# A nanobody against the helix and loops of a MobB surface

A surface that mixes small polar side chains, exposed backbone and a few greasy patches poses an awkward chemical problem. A binder has to cover the hydrophobic parts while repaying the polar groups for the water they lose. Such a site is found on our target, molybdopterin-guanine dinucleotide biosynthesis protein B (MobB) from Salipaludibacillus.

Target sequence: MKIHQIVGYTNSGKTTIISTIIRALSLEDLKVATIKHHGHEDPLVKESEEKDSVKHRNAGAVGTLVANENEFNWIVHHEGQFLLEDYVRMYQALPLDLLLIEGYKKEAYMKTVILRSEKDLELLHKAKNITAVICWDKDCMIRLKRSRTLPLFHVENLEEYVQWFKEQVIKGGEYE

Starting nanobody: EVQLVESGGGLVQAGGSLRLSCVASGIDISEAWLAWYRQPPGNERDWVATILYDNTALADSVKGRFTVSRDNAKNTLYLQMNSLEPEDTATYYCWDLQNLIWGQGTLVTVSS

Predicted starting complex, target first:
């Protein structure tokens, strides 16, 4: 299982980039899963309509798992006891080719950083193990290219980024 | 169902201005990754502009002359084209990256 983060500030296009990667890899029958950090101010949407599992949670259960032949829904209230590494470990039970992680800027998995403009350059100092950068601003990208030690992609060239991702992250990398 | 409909194309003199519209249905344009492409006669489609939220990017060939924007109340994407040149003659398409949907296109002809 390969692990890759997509990081960037709010509205930088993280979700769309992840969707683009998933579509390309799914066409090749690769199995991809995701983890997303949701802001602490916005509660998670409760999508389960299974009445008995709601009764279990209202009675004080810290977790419920509802399953049928094809899928399951697992809801856990853990009060911040889990780290990203725990969620990654939970996915290791599945036969996955890739785990894409949206956000978690300070974590140390190999990652792509999305920059909206020069104002986001500070993110390159905060993030670890950057393997590629996607830029909205072409002038910013050209300036980074002069001091470059890693692949740079403009948002017009996402197909080139996806091809790079297939070759370097899926086929080439032994890193996590 | 997602649909994109371009309008606003036509014949214009070099140095003139034109505003293209792309009306969307089935999506919320305020959150969509949308782009303008153009296809010159006998050539491939070329990227022109992209917008997502407040982020915009423009091709070098149109930078300083074209502006991409949207009106969320009308669910409409715009391309404002100023200082038009004969090389800007093309069919202009809007594109939704999330849903992989093209509009039908609108023809712009710039005469000298």

Numbering runs sequentially along each chain and follows no antibody scheme. All structures and binding outcomes here are computed, and none is measured.

In the starting model, the nanobody's W33, in CDR1, lies against target residues G13, T16, I17, W136, V155 and L158. CDR2 covers the target's W136 and N11, while CDR3 meets the helix running from T16 to R23. From the framework, W47 rests on the target's H154 and E156, and D60 forms a salt bridge with its K138. Each mutant is made from the incumbent, the best design so far, and compared with it.

## CDR2 beside the target's N11 and W136

Y53R is predicted to be very harmful. The binder's tyrosine lies against N11 in a target loop, and with arginine there the complex has no reliable pose. A flexible cation may be a poor substitute for a flat ring, though there are no trustworthy new contacts to inspect.

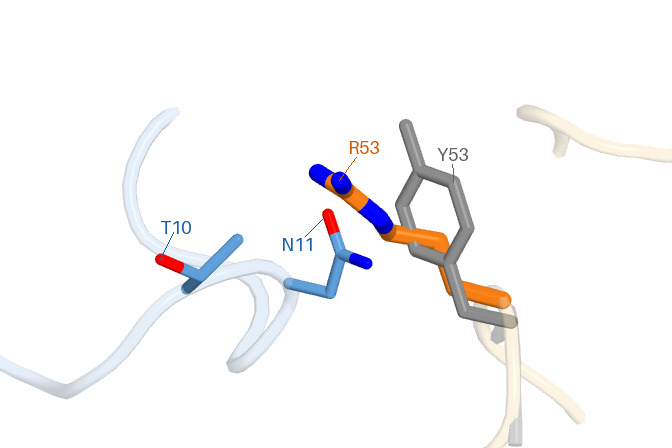
Y53R laid onto the earlier design's pose near target T10 and N11, with the old side chain gray, the new one orange and target residues blue. These views use one predicted model apiece and draw its polar contacts as dashes; the discussion ignores those that don't recur across predictions.

With the opposite charge, Y53D, predicted affinity is much lower. Again no dependable complex forms. Since both charges fare badly, losing the ring against the target's N11 seems a likelier cause than the sign of the charge.

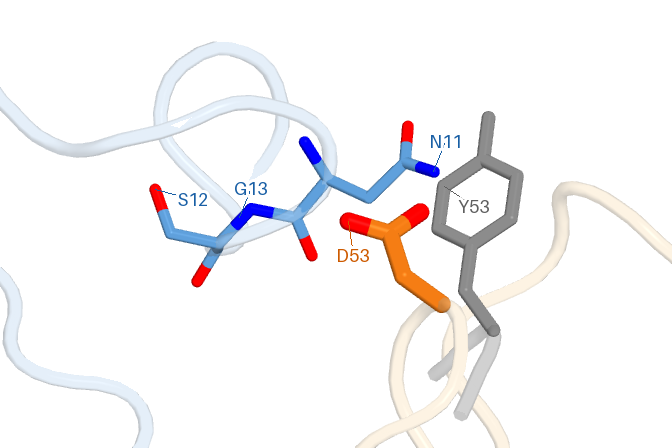
Y53D laid onto the earlier design's pose, with target N11, S12 and G13.

L52F/Y53F/A57I comes out far behind in the prediction. In the incumbent, L52 leans on the target's W136, Y53 on N11, and A57 only grazes W136, H154 and V155. The mutant adds bulk at two positions and removes a hydroxyl at the third, so its uncertain placement cannot be blamed on any one swap.

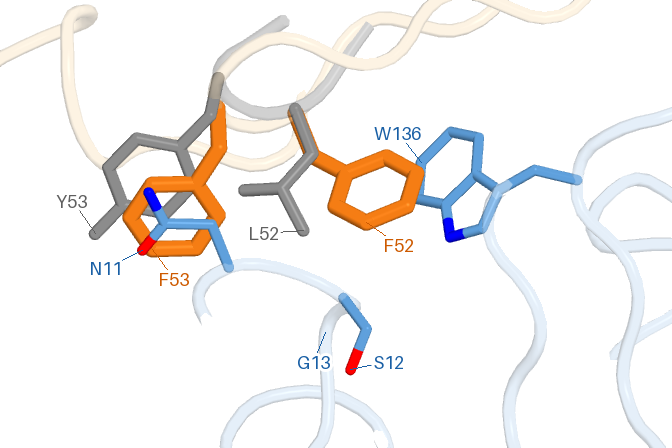
L52F and Y53F laid onto the earlier design's pose, with target N11, S12, G13 and W136.

Y53I lowers predicted affinity sharply. Isoleucine offers the target's N11 a hydrophobic neighbour, but a branched one with no flat face, and the model cannot settle on a complex. Greasiness alone does not appear to replace tyrosine.

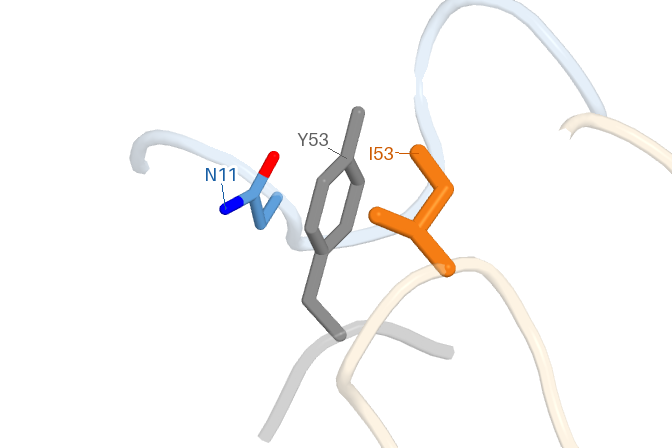
Y53I beside target N11.

L52I is predicted to do serious harm. The swap keeps the volume of the leucine that touches the target's W136 and merely moves its branch nearer the backbone, yet the pose becomes unreliable. This suggests that exact shape matters, either against the indole or within CDR2.

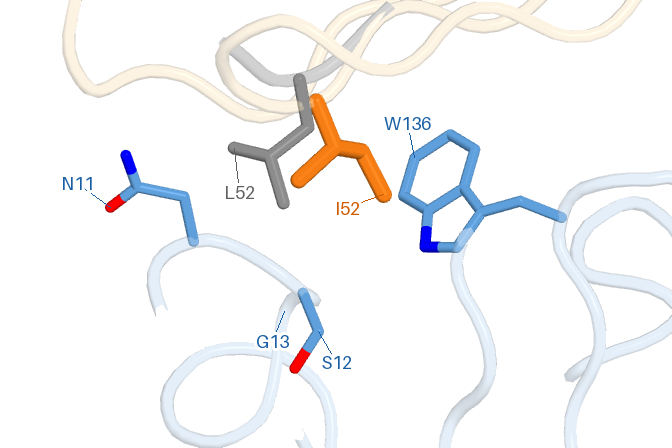
L52I laid onto the earlier design's pose, with target N11, S12, G13 and W136.

## CDR1 and CDR2 around the target's W136

For W33F, predicted affinity falls a long way. The binder's tryptophan spans from G13, T16 and I17 of the target across to W136, V155 and L158. Phenylalanine gives no credible complex, plausibly because a single ring is too small to bridge these stretches of chain.

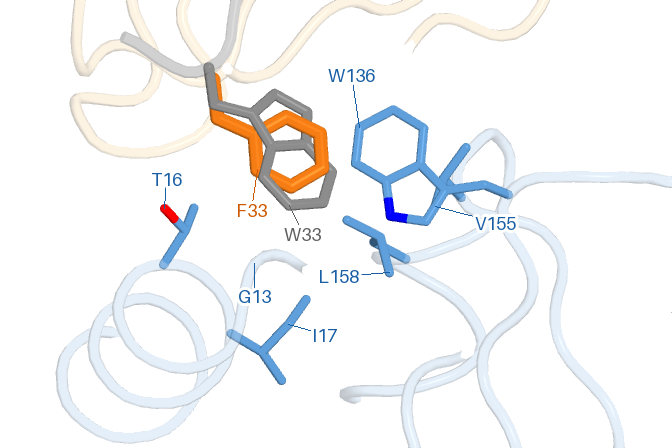
W33F among target G13, T16, I17, W136, V155 and L158.

N55P finishes far behind in the prediction. The binder's asparagine hydrogen-bonds to the backbone of the target's N11 and lies against R116 and W136. Proline has no amide side chain for that bond and also constrains the loop, and either could explain why no firm pose remains.

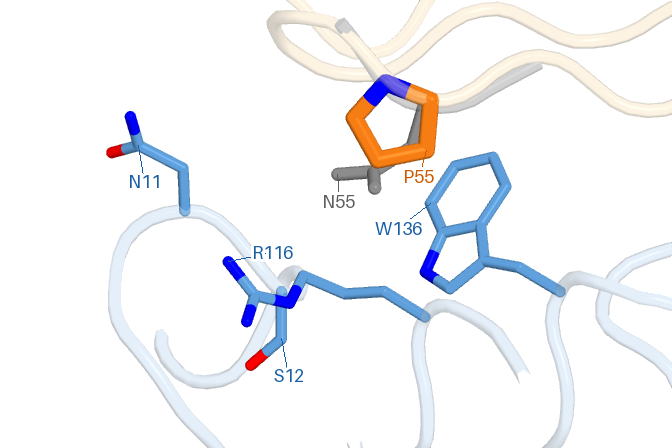
N55P laid onto the earlier design's pose, with target N11, S12, R116 and W136.

W33R/Y53W/L100V is predicted to be strongly harmful. It replaces the binder's central indole with a charge, enlarges the ring beside the target's N11 and shortens the side chain on R23. The docking is uncertain. Given the phenylalanine result, losing W33 is a natural suspect, but this mutant does not isolate it.

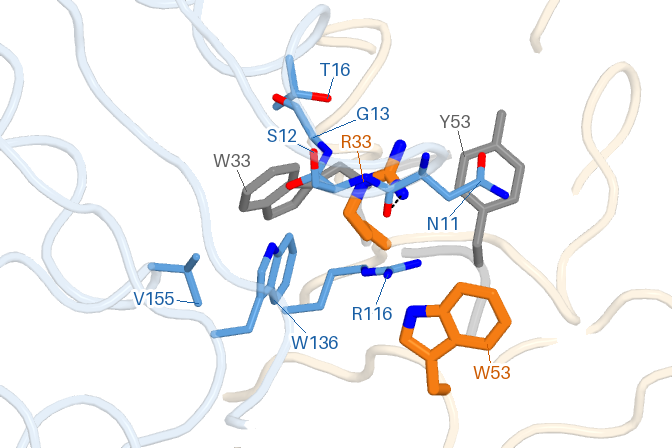
W33R and Y53W with target N11, S12, G13, T16, R116, W136 and V155.

A57F has much lower predicted affinity. The binder's alanine only brushes the target's W136, H154 and V155, and a phenyl ring in its place leaves no convincing complex. A light contact need not mean spare room, and the ring probably crowds its neighbours.

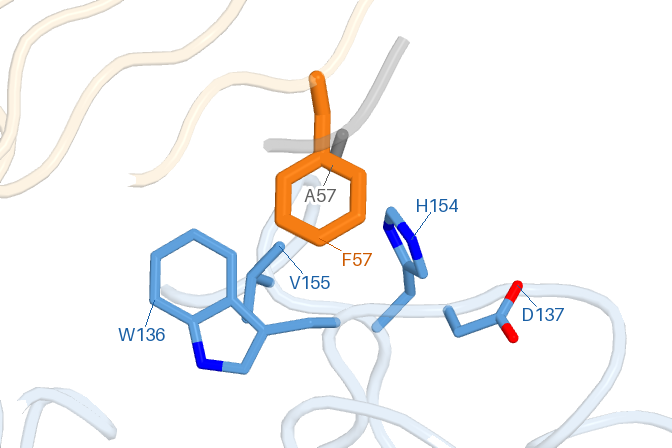
A57F near target W136, D137, H154 and V155.

Y53G comes out a long way behind in the prediction. Glycine removes the side chain that covers the target's N11 and may loosen CDR2 as well. The pose is lost here too, so bulky replacements cannot be the whole problem at this position.

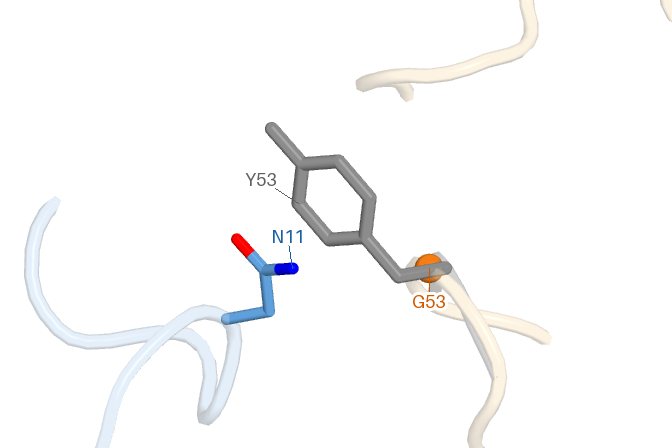
Y53G laid onto the earlier design's pose beside target N11.

L52W is predicted to be severely harmful. An indole could in principle stack on the target's W136, where the leucine sits, but no reliable arrangement emerges. Together with L52I, this points to a space that suits leucine's particular shape.

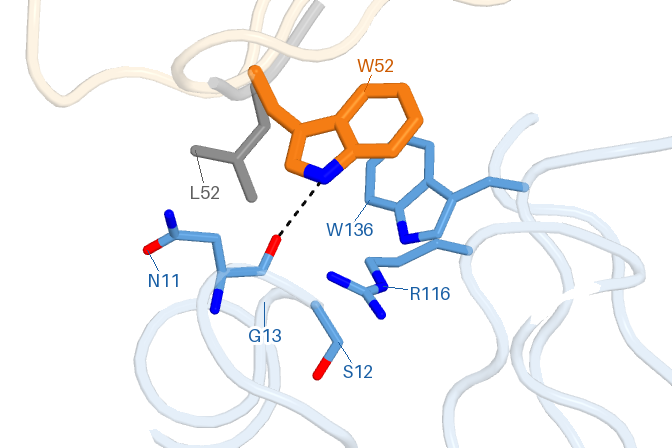
L52W with target N11, S12, G13, R116 and W136.

## CDR3 along the target helix

L97Q is predicted to be helpful. The binder's leucine touches only T16 of the target. Glutamine keeps that contact, reaches L158 and hydrogen-bonds to T20. Its methylenes can still pack while its amide meets a hydroxyl-bearing helix face, which likely explains the gain. This mutant becomes the incumbent.

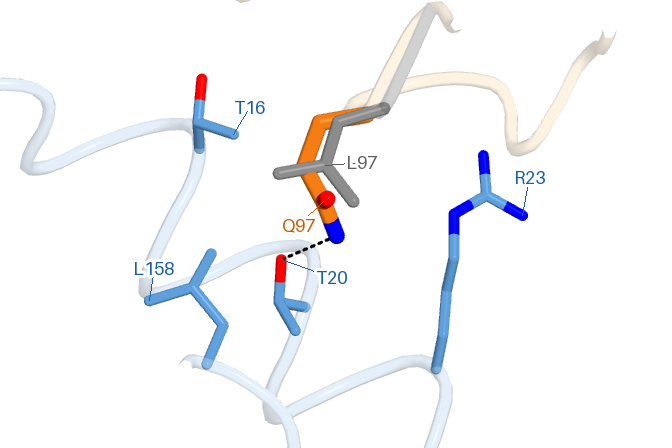
L97Q with target T16, T20, R23 and L158.

With L100A, predicted affinity is higher. Alanine touches the target's R23 just as leucine does, and the binder's Q98 gains a hydrogen bond to the target's T16. The smaller side chain may let CDR3 settle more snugly on the helix. L100A is carried forward with L97Q.

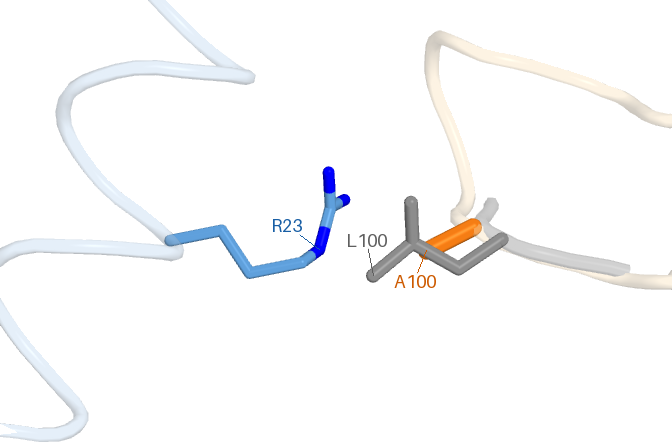
L100A beside target R23.

## The contacts at the target's N11 and R23

Y53Q comes out behind in the prediction. Glutamine keeps the tyrosine's contact with the target's N11 and adds a hydrogen bond to it, but that bond apparently does not repay the loss of the ring. The setback is milder than for the earlier swaps here, although the improved CDR3 in the background clouds that comparison.

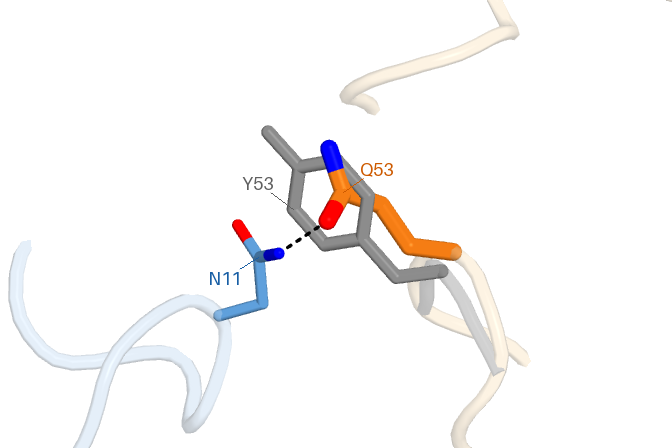
Y53Q beside target N11.

A100V is predicted to be harmful. Valine touches the target's R23 as alanine does, so the contacts do not explain the difference. Since alanine also outperforms leucine, the position seems to prefer little bulk, and A100 stays.

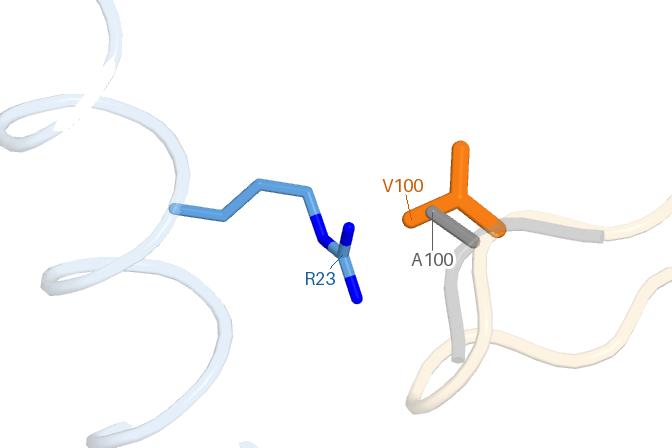
A100V beside target R23.

## Across the CDR loops

Predicted affinity is far lower for W33F/L52S/Y53A. The swaps trim the binder's central tryptophan, its leucine on the target's W136 and its tyrosine on N11, and no stable placement is found. W33F was already very damaging alone, so little can be learned about the other two.

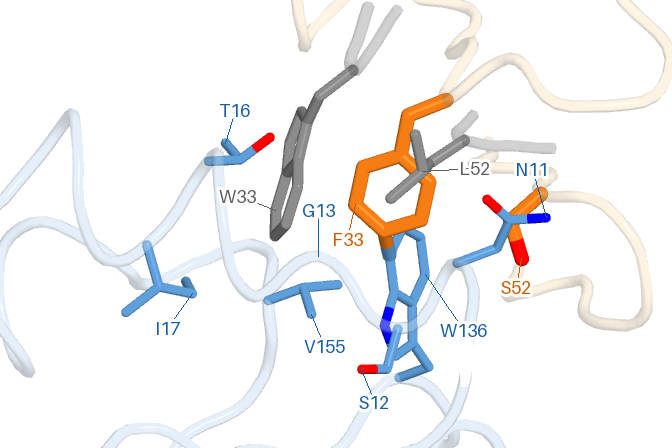
W33F and L52S with target N11, S12, G13, T16, I17, W136 and V155.

I51V/Y53P/Q97V falls far behind in the prediction. The binder's I51 hardly reaches the target's W136, but proline removes the ring on N11, and valine cannot make glutamine's hydrogen bond to T20. The resulting pose is unreliable, and the swaps' shares cannot be separated.

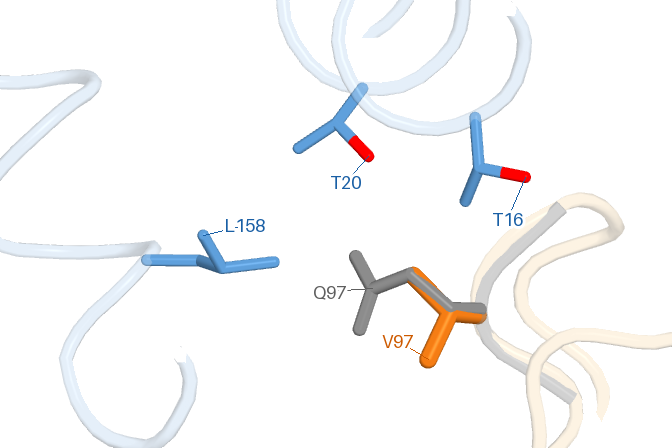
Q97V laid onto the earlier design's pose, with target T16, T20 and L158.

I29V/A32S/T56V comes out ahead in the prediction. Binder positions 29 and 32, in CDR1, have no persistent target contact before or after, and position 56, in CDR2, only skims the target's W136 either way. The contacts therefore offer no explanation. A subtle change in loop shape is possible, but no single swap can take the credit. All three are kept.

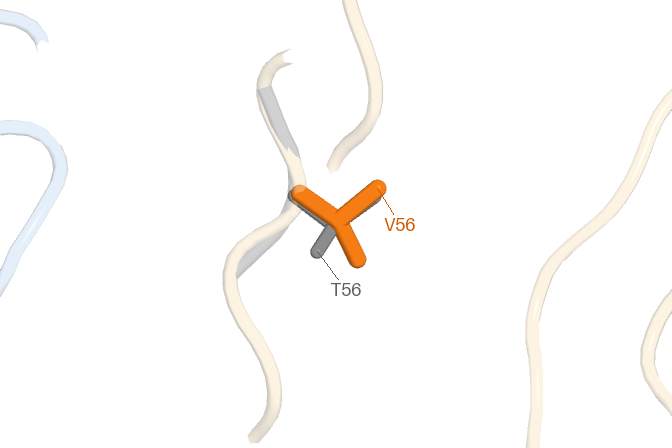
T56V, with no target residue close enough to be drawn.

## The resulting interface

The best design overall is I29V/A32S/T56V/L97Q/L100A. It has a confidently modelled interface and comes out far ahead of the starting nanobody in the prediction.

Final nanobody: EVQLVESGGGLVQAGGSLRLSCVASGIDVSESWLAWYRQPPGNERDWVATILYDNVALADSVKGRFTVSRDNAKNTLYLQMNSLEPEDTATYYCWDQQNAIWGQGTLVTVSS

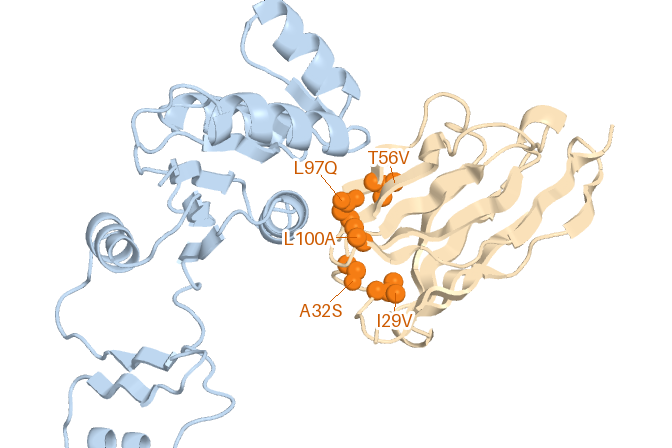
The whole final complex, with the target pale blue, the binder pale orange and the side chains that differ from the start as orange spheres.

## What this target wants

The predictions favor keeping the CDR1 and CDR2 contacts intact. That means tryptophan at binder position 33 to span the target's helix and W136, leucine at 52 against W136, tyrosine at 53 on N11, asparagine at 55 for the N11 backbone, and a small residue at 57. The binder's W47, T50 and D60 also hold their contacts in the final model, but were never varied.

Along the target helix, the predictions favor polar side chains and little bulk in CDR3. Glutamine at binder position 97 bonds to the target's T20, the original Q98 bonds to T16 and S19 and makes a backbone hydrogen bond with R23, and alanine at 100 sits beside R23. V29, S32 and V56 are supported only as a set.

The swaps to avoid, on these predictions, are a smaller ring at binder position 33, a reshaped or enlarged side chain at 52, proline at 55, an aromatic ring at 57 and extra bulk at 100. At 53, charged, aliphatic and glycine replacements are all disfavored, and even a new hydrogen bond is not expected to make up for the tyrosine.